Q: The target is the bacterial addiction module toxin RelE, with this sequence: MGYKLSIEKPALKTLKKIPKPYKQKIIETINMLKDNPKPLGAKKLVGRDGWRIRINDYRIIYITKESISTILVISIGHRKNIYRH

The starting antibody Fv, numbered sequentially along each chain, is: VH: QVQLVESGGGVVRPGRSLRLSCAASGFIISDYATNWVRQAPGKGLEWVAYIIKYGSNQYYRDSVKGRFTISRDDSKNTLYLQMNSLRTEDTAVYYCARDGSSDIYNLDSIGEFDVWGLGTTVTVSS VL: DIVMTQSPLSLSVTPGEPASISCRSSQSLFDNNGNNDPDWYLQKPGHSPQLLIYLSSNRASGVPDRFSGSGSGTEYTLKISRVEAEDVGVYYCMQLYYFTWTFGQGTKLEIK

A: Every structure and outcome here reflects a computed view of the interface, not a laboratory measurement.

Q: Heavy-chain Ile52 rests against target Glu8, and light-chain Asn32 grazes target Asn81. What happens with heavy-chain Ile52Thr/light-chain Asn32Asp?

A: This mutant scores below the start, which remains the working design. Asp32 makes a backbone hydrogen bond with target Thr14, but Thr52 only skims target Ser6 and Glu8, and some packing on target Lys9 and Pro10 disappears. Those losses may outweigh the new hydrogen bonding.

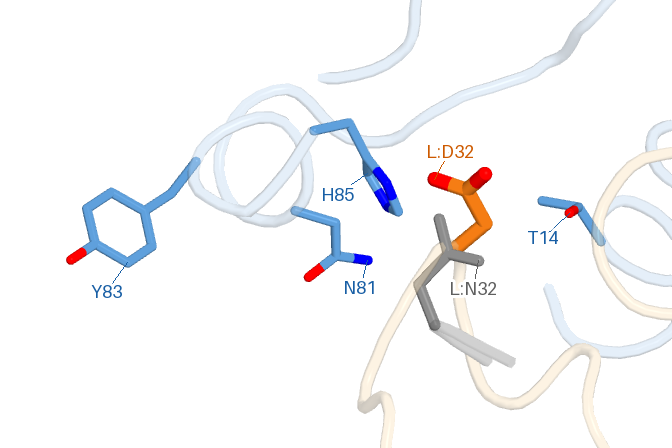
Light-chain Asn32Asp, old side chain gray and new orange, with target Thr14, Asn81, Tyr83 and His85 in blue. Each close-up shows one of several predicted models, with close polar atoms joined by dashes; some don't hold up in repeat predictions, and the text doesn't count them.

Q: Heavy-chain Ser102 brushes target Ile7 and Leu12, while light-chain Leu96 lies against target Lys9 and has a backbone hydrogen bond with Lys13. What about heavy-chain Ser102Arg/light-chain Leu96Glu?

A: The pair is predicted to destabilize the complex severely. The binder cannot be placed reliably, so there are no contacts to show which edit is responsible.

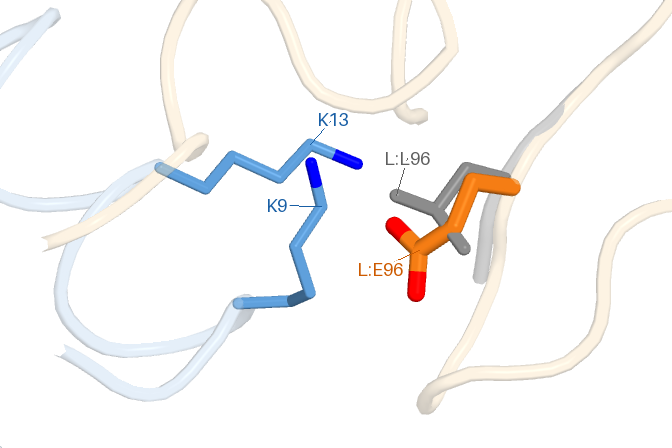
Light-chain Leu96Glu, overlaid on the earlier design's pose, with target Lys9 and Lys13.

Q: How does heavy-chain Ser56Leu fare? That CDR-H2 serine touches target Lys65.

A: The modelled interaction gets stronger, and this becomes the working design. Leu56 reaches Leu72 on a target strand. Bringing nonpolar side chains together probably more than repays the packing lost at target Leu5 and Glu8.

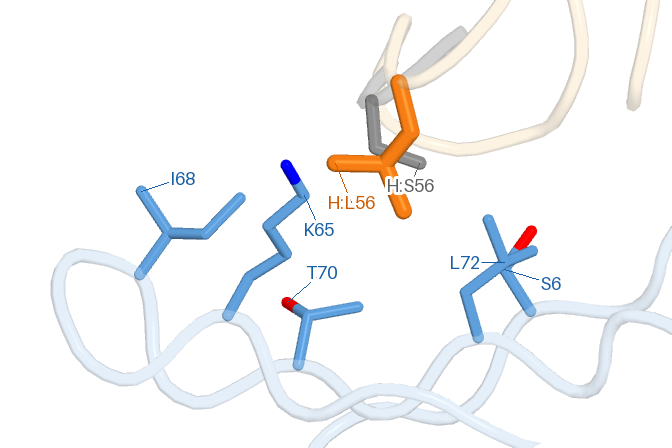
Heavy-chain Ser56Leu with target Ser6, Lys65 and Leu72.

Q: Heavy-chain Asp103 scarcely reaches target Leu12, and light-chain Phe99 covers target Glu8, Lys9 and Pro10. What does heavy-chain Asp103Phe/light-chain Phe99Tyr do?

A: It is expected to help, and both edits are kept. Tyr99 retains packing on target Lys9 and Pro10 and hydrogen-bonds to Glu8 and the Lys9 backbone. Phe103 finds no lasting partner, though heavy-chain Ser101 and Ser109 now meet target Lys16. Either the added hydroxyl or a shifted CDR-H3 could explain the gain.

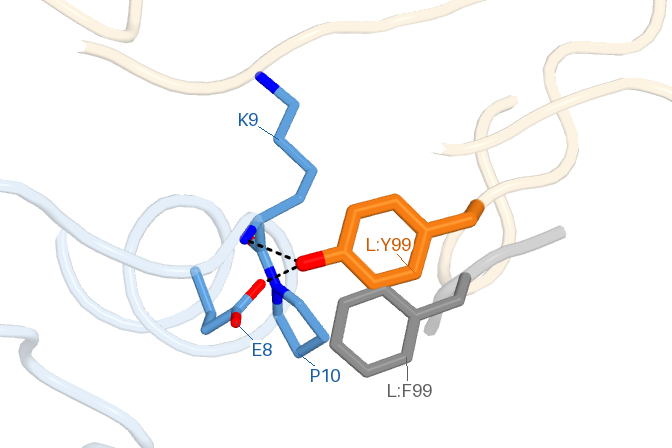
Light-chain Phe99Tyr with target Glu8, Lys9 and Pro10.

Q: And heavy-chain Ala33Leu/light-chain Leu29Phe? Neither original residue, in CDR-H1 or CDR-L1, consistently touches the target.

A: This mutant scores above the working design and replaces it. Leu33 fits against target Lys9 and Leu12, and Phe29 against target Lys13 and Lys17. The larger side chains likely fill gaps along this helix, whose lysines offer long hydrocarbon stems. The credit cannot be divided between them.

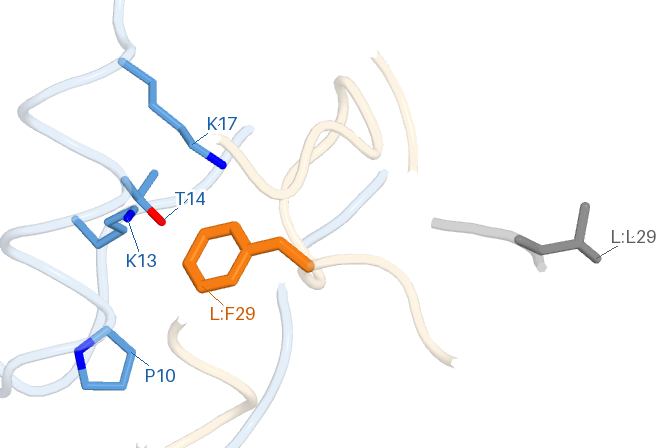
Light-chain Leu29Phe, with the old binder overlaid on the new pose, beside target Pro10, Lys13, Thr14 and Lys17.

Q: Heavy-chain Tyr54 leans on target Lys4. What is the prediction for Tyr54Asp?

A: It is expected to hurt and is dropped. Asp54 hardly reaches target Lys4 or Leu5 and forms no salt bridge. A ring lying along the lysine seems worth more than an opposite charge on a short side chain.

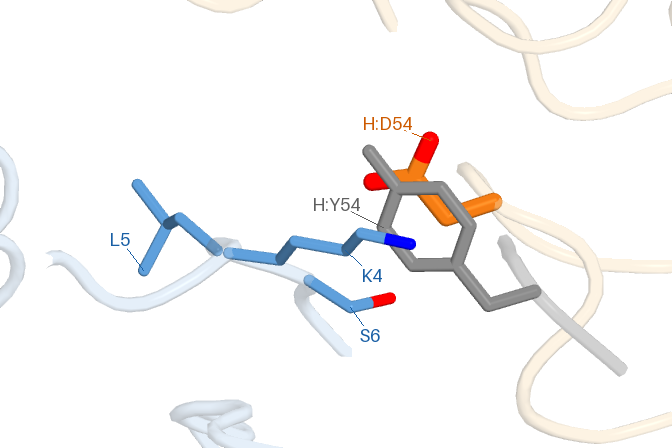
Heavy-chain Tyr54Asp with target Lys4, Leu5 and Ser6.

Q: Heavy-chain Ile104 sits among target Ile7, Leu15, Ile27 and Ile30, and light-chain Tyr99 now rests on target Glu8 and Pro10. What about heavy-chain Ile104Leu/light-chain Tyr99His?

A: The pair is predicted to be neutral, so the working design stands. Leu104 keeps the target's isoleucines but loses Leu15, and His99 has the same partners as the tyrosine. Exchanging one hydrophobe for another and one ring for another appears to preserve most of the fit.

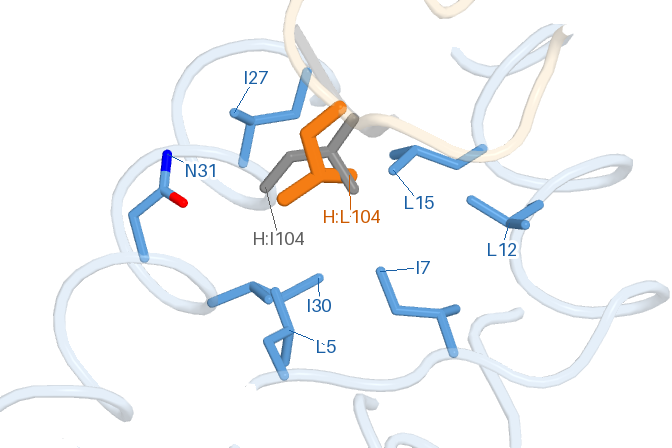
Heavy-chain Ile104Leu with target Ile7, Leu15, Ile27 and Ile30.

Q: Heavy-chain Glu112 forms salt bridges with target Lys9 and Lys16, while light-chain Leu96 contacts target Lys9, Pro10 and Lys13. How does heavy-chain Glu112Asp/light-chain Leu96Ser compare?

A: It scores below the working design. Asp112 bridges only to target Lys9, and Ser96 trades the leucine's packing for a hydrogen bond to target Lys13. Both side chains are shorter, so lost reach at either could be the cause.

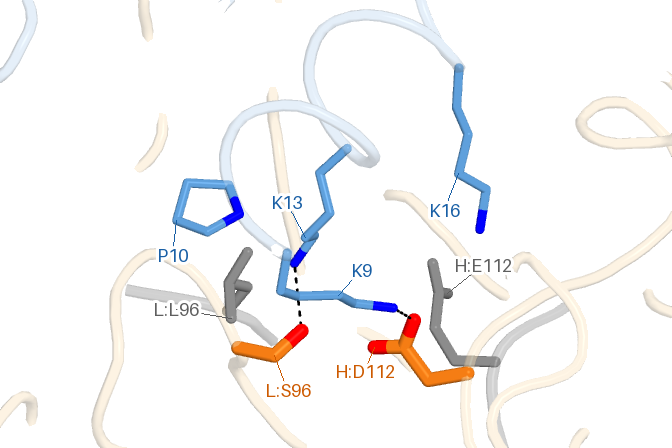
Heavy-chain Glu112Asp/light-chain Leu96Ser with target Lys9, Pro10, Lys13 and Lys16.

Q: In the light chain, Phe30 touches target Pro10 and Trp101 flanks target Lys9. What follows from Phe30Trp/Trp101Glu?

A: The modelled interaction gets weaker. Glu101 gains a salt bridge to target Lys9, but Trp30 has no stable contact, and heavy-chain Glu112 loses its bridge to target Lys16. Since Lys9 already has acidic partners, another may not make up for the lost aromatic packing.

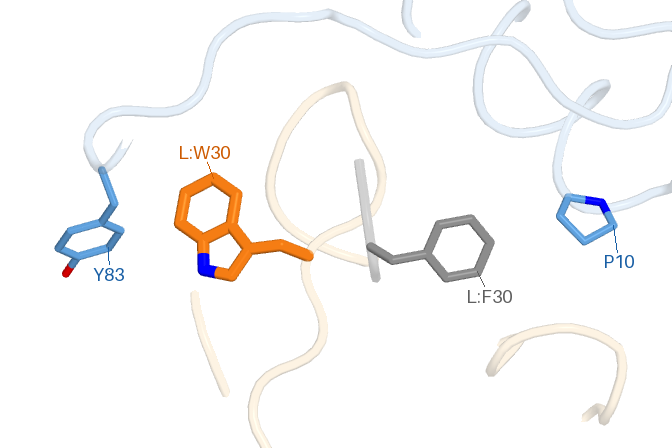
Light-chain Phe30Trp with target Pro10 and Tyr83.

Q: Heavy-chain Asp99, in CDR-H3, makes a salt bridge with target Lys9. What does Asp99Tyr do?

A: It is predicted to be strongly deleterious. No dependable arrangement of the complex emerges, so the new contacts are unknown. Plausibly the tyrosine both removes a countercharge and crowds the space around the lysine.

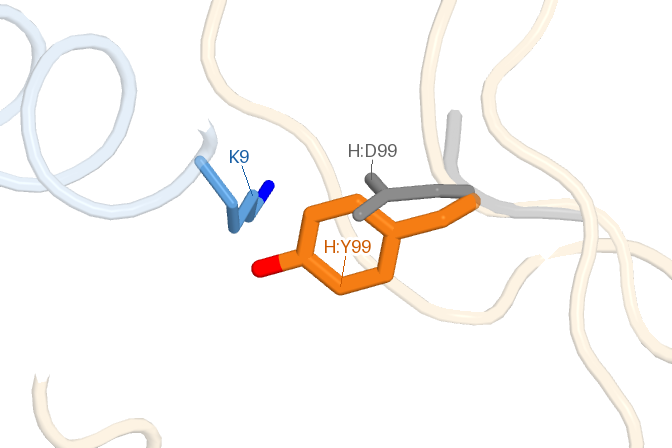
Heavy-chain Asp99Tyr, overlaid on the earlier design's pose, with target Lys9.

Q: In the same loop, heavy-chain Leu107 lies against target Leu15 and Lys16. What about Leu107Gln?

A: That edit is predicted to destabilize the complex. Gln107 leaves both partners and merely brushes target Lys23. A polar amide is probably a poor match for the nonpolar surface that the leucine covers.

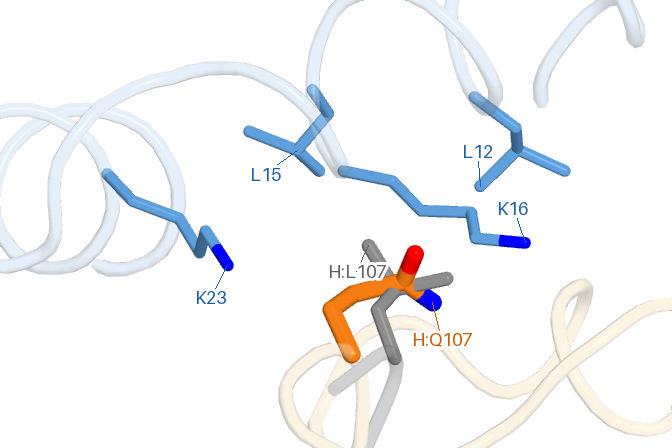
Heavy-chain Leu107Gln with target Leu12, Leu15, Lys16 and Lys23.

Q: Heavy-chain Ile52 now only grazes target Ser6, Glu8 and Leu72, and light-chain Phe30 meets target Pro10. How does heavy-chain Ile52Thr/light-chain Phe30Leu fare?

A: It is expected to hurt. Thr52 stays marginal, Leu30 loses target Pro10, and heavy-chain Lys53 gives up its backbone hydrogen bond with target Ser6. Both mutants carrying Ile52Thr score lower, hinting that isoleucine supports CDR-H2, though neither isolates the edit.

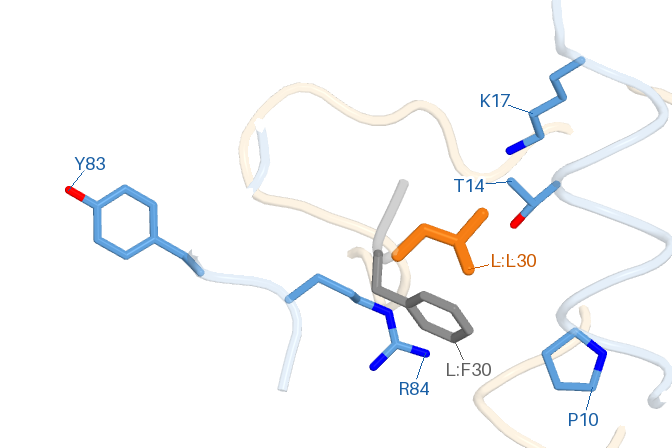
Light-chain Phe30Leu with target Pro10, Thr14, Lys17 and Tyr83.

Q: What does light-chain Leu96Glu do alone, replacing the leucine against target Lys9, Pro10 and Lys13?

A: It scores below the working design. Glu96 adds a salt bridge to target Lys9 but lets go of Pro10, suggesting that nonpolar coverage matters more here. The drop is smaller than when heavy-chain Ser102Arg accompanies it, so that arginine probably adds harm.

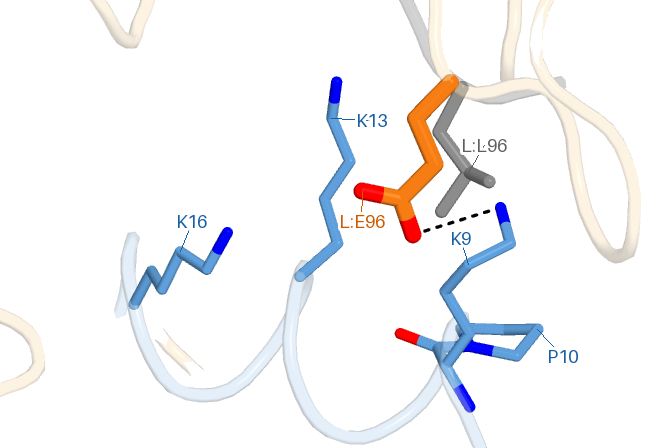
Light-chain Leu96Glu with target Lys9, Pro10, Lys13 and Lys16.

Q: Heavy-chain Asn57 hydrogen-bonds to target Glu8, and light-chain Phe30 still sits on target Pro10. What about heavy-chain Asn57Arg/light-chain Phe30Leu?

A: The modelled interaction is about unchanged, and neither edit is kept. Arg57 forms a salt bridge with target Glu8 and touches Leu72, but comes near the target's positive Lys65. Leu30 again lacks a steady partner. Gains and losses may cancel.

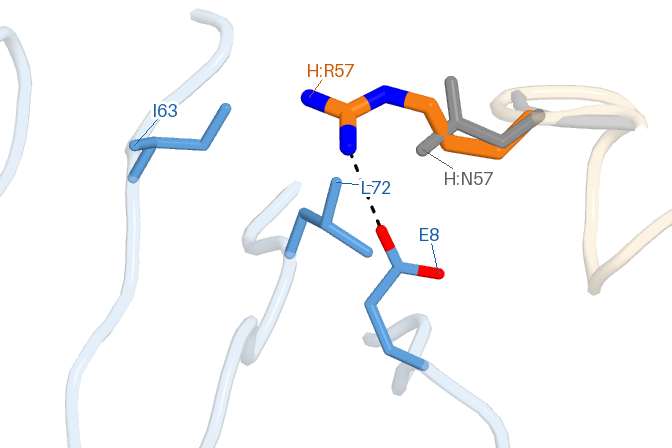
Heavy-chain Asn57Arg with target Glu8, Ile63 and Leu72.

Q: Light-chain Tyr99, in CDR-L3, contacts target Glu8 and Pro10. How does Tyr99Trp compare?

A: It is predicted to be deleterious. Trp99 holds target Pro10 but loses Glu8. Phenylalanine, tyrosine and histidine all reach both, so the bulkier indole may fit this spot less well.

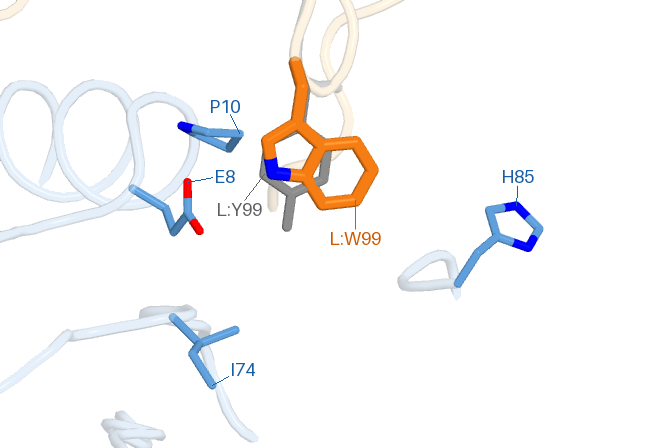
Light-chain Tyr99Trp with target Glu8, Pro10, Ile74 and His85.

Q: In the heavy chain, Tyr59 rests on and hydrogen-bonds to target Glu8, and Ser101 hydrogen-bonds to target Lys16. What happens with Tyr59Lys/Ser101Thr?

A: This mutant scores far below the working design. Lys59 makes no lasting contact, despite a charge opposite to that of target Glu8. Thr101 keeps the hydrogen bond and adds packing on target Leu12 and Lys16. Losing the tyrosine is the likelier cause, though the edits are not separated.

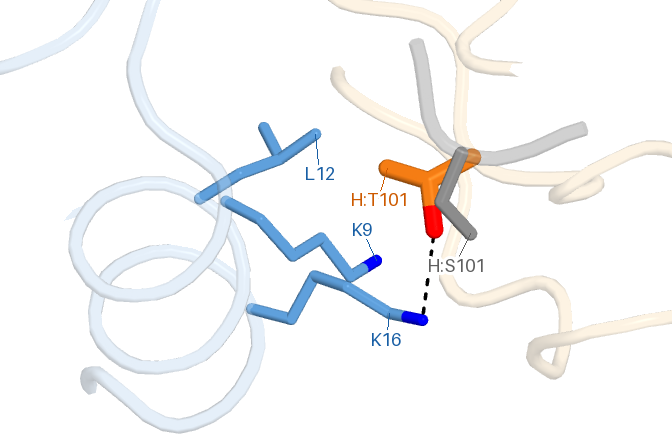
Heavy-chain Ser101Thr with target Lys9, Leu12 and Lys16.

Q: And heavy-chain Asn57Arg/light-chain Asp31Lys? The asparagine hydrogen-bonds to target Glu8, and the aspartate has a salt bridge with target Lys17.

A: It scores about level with the working design, which stays. Arg57 again pairs with target Glu8 and meets Leu72 near Lys65, while Lys31 loses the bridge and just skims target His85. That bridge may matter little, or the arginine may offset its loss.

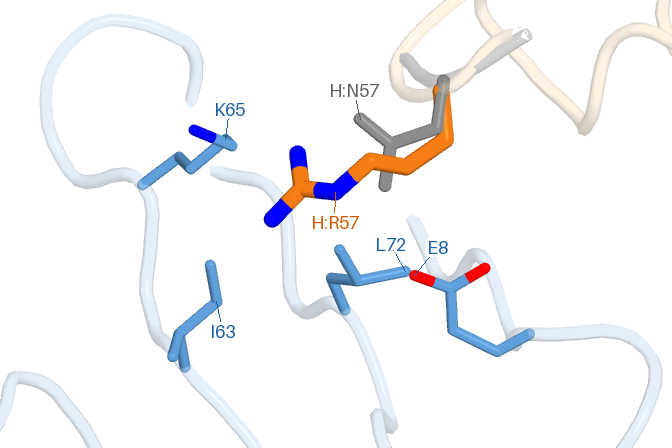
Heavy-chain Asn57Arg with target Glu8, Ile63, Lys65 and Leu72.

Q: What does heavy-chain Glu112Asp do alone, given the glutamate's salt bridges to target Lys9 and Lys16?

A: It is predicted to be neutral and is not carried forward. Asp112 keeps the bridge to target Lys9, so the one to Lys16 seems dispensable. This points to light-chain Leu96Ser, alone or in combination, as the liability in their earlier pairing.

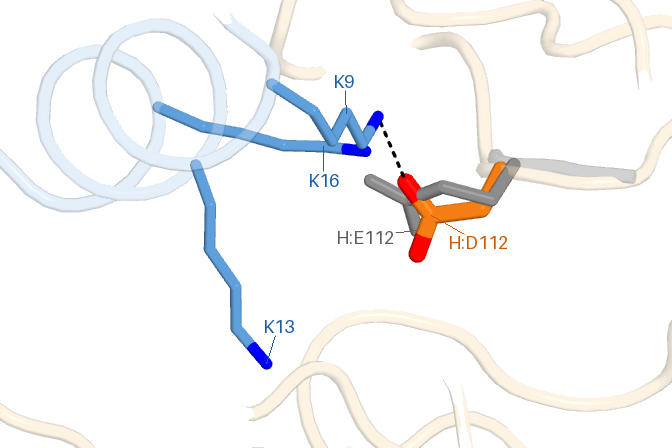
Heavy-chain Glu112Asp with target Lys9, Lys13 and Lys16.

Q: Which design comes out best overall?

A: The one with heavy-chain Ala33Leu/Ser56Leu/Asp103Phe and light-chain Leu29Phe/Phe99Tyr. It scores far above the start, and its interface is predicted with confidence. Its sequence is: VH: QVQLVESGGGVVRPGRSLRLSCAASGFIISDYLTNWVRQAPGKGLEWVAYIIKYGLNQYYRDSVKGRFTISRDDSKNTLYLQMNSLRTEDTAVYYCARDGSSFIYNLDSIGEFDVWGLGTTVTVSS VL: DIVMTQSPLSLSVTPGEPASISCRSSQSFFDNNGNNDPDWYLQKPGHSPQLLIYLSSNRASGVPDRFSGSGSGTEYTLKISRVEAEDVGVYYCMQLYYYTWTFGQGTKLEIK

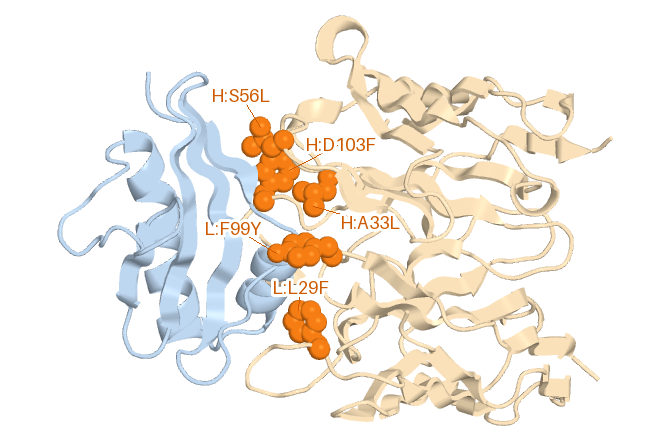
The whole final complex, target pale blue and binder pale orange, with side chains that differ from the start as orange spheres.

Q: What does this target want from a binder?

A: The predictions favor surrounding target Lys9 with both charge and nonpolar surface. Heavy-chain Asp99 and either acid at heavy-chain 112 supply the charge, while heavy-chain Leu33 and light-chain Leu96 and Trp101 pack around the lysine. Farther along the helix, light-chain Phe29 covers target Lys13 and Lys17.

At target Glu8, they favor hydrogen-bond donors and modest rings: heavy-chain Tyr59 and Asn57, and light-chain Tyr99. Elsewhere they favor hydrophobic packing, with heavy-chain Leu56 on target Leu72, heavy-chain Leu107 on target Leu15, heavy-chain Tyr54 on target Lys4, and isoleucine or leucine at heavy-chain 104 against target Ile7, Ile27 and Ile30.

They disfavor tyrosine at heavy-chain 99, tryptophan at light-chain 99, glutamine at heavy-chain 107 and, on paired evidence only, heavy-chain Ile52Thr, Tyr59Lys and Ser102Arg. Although this surface is rich in lysine, trading packing for an acid at heavy-chain 54 or light-chain 96 is expected to weaken binding.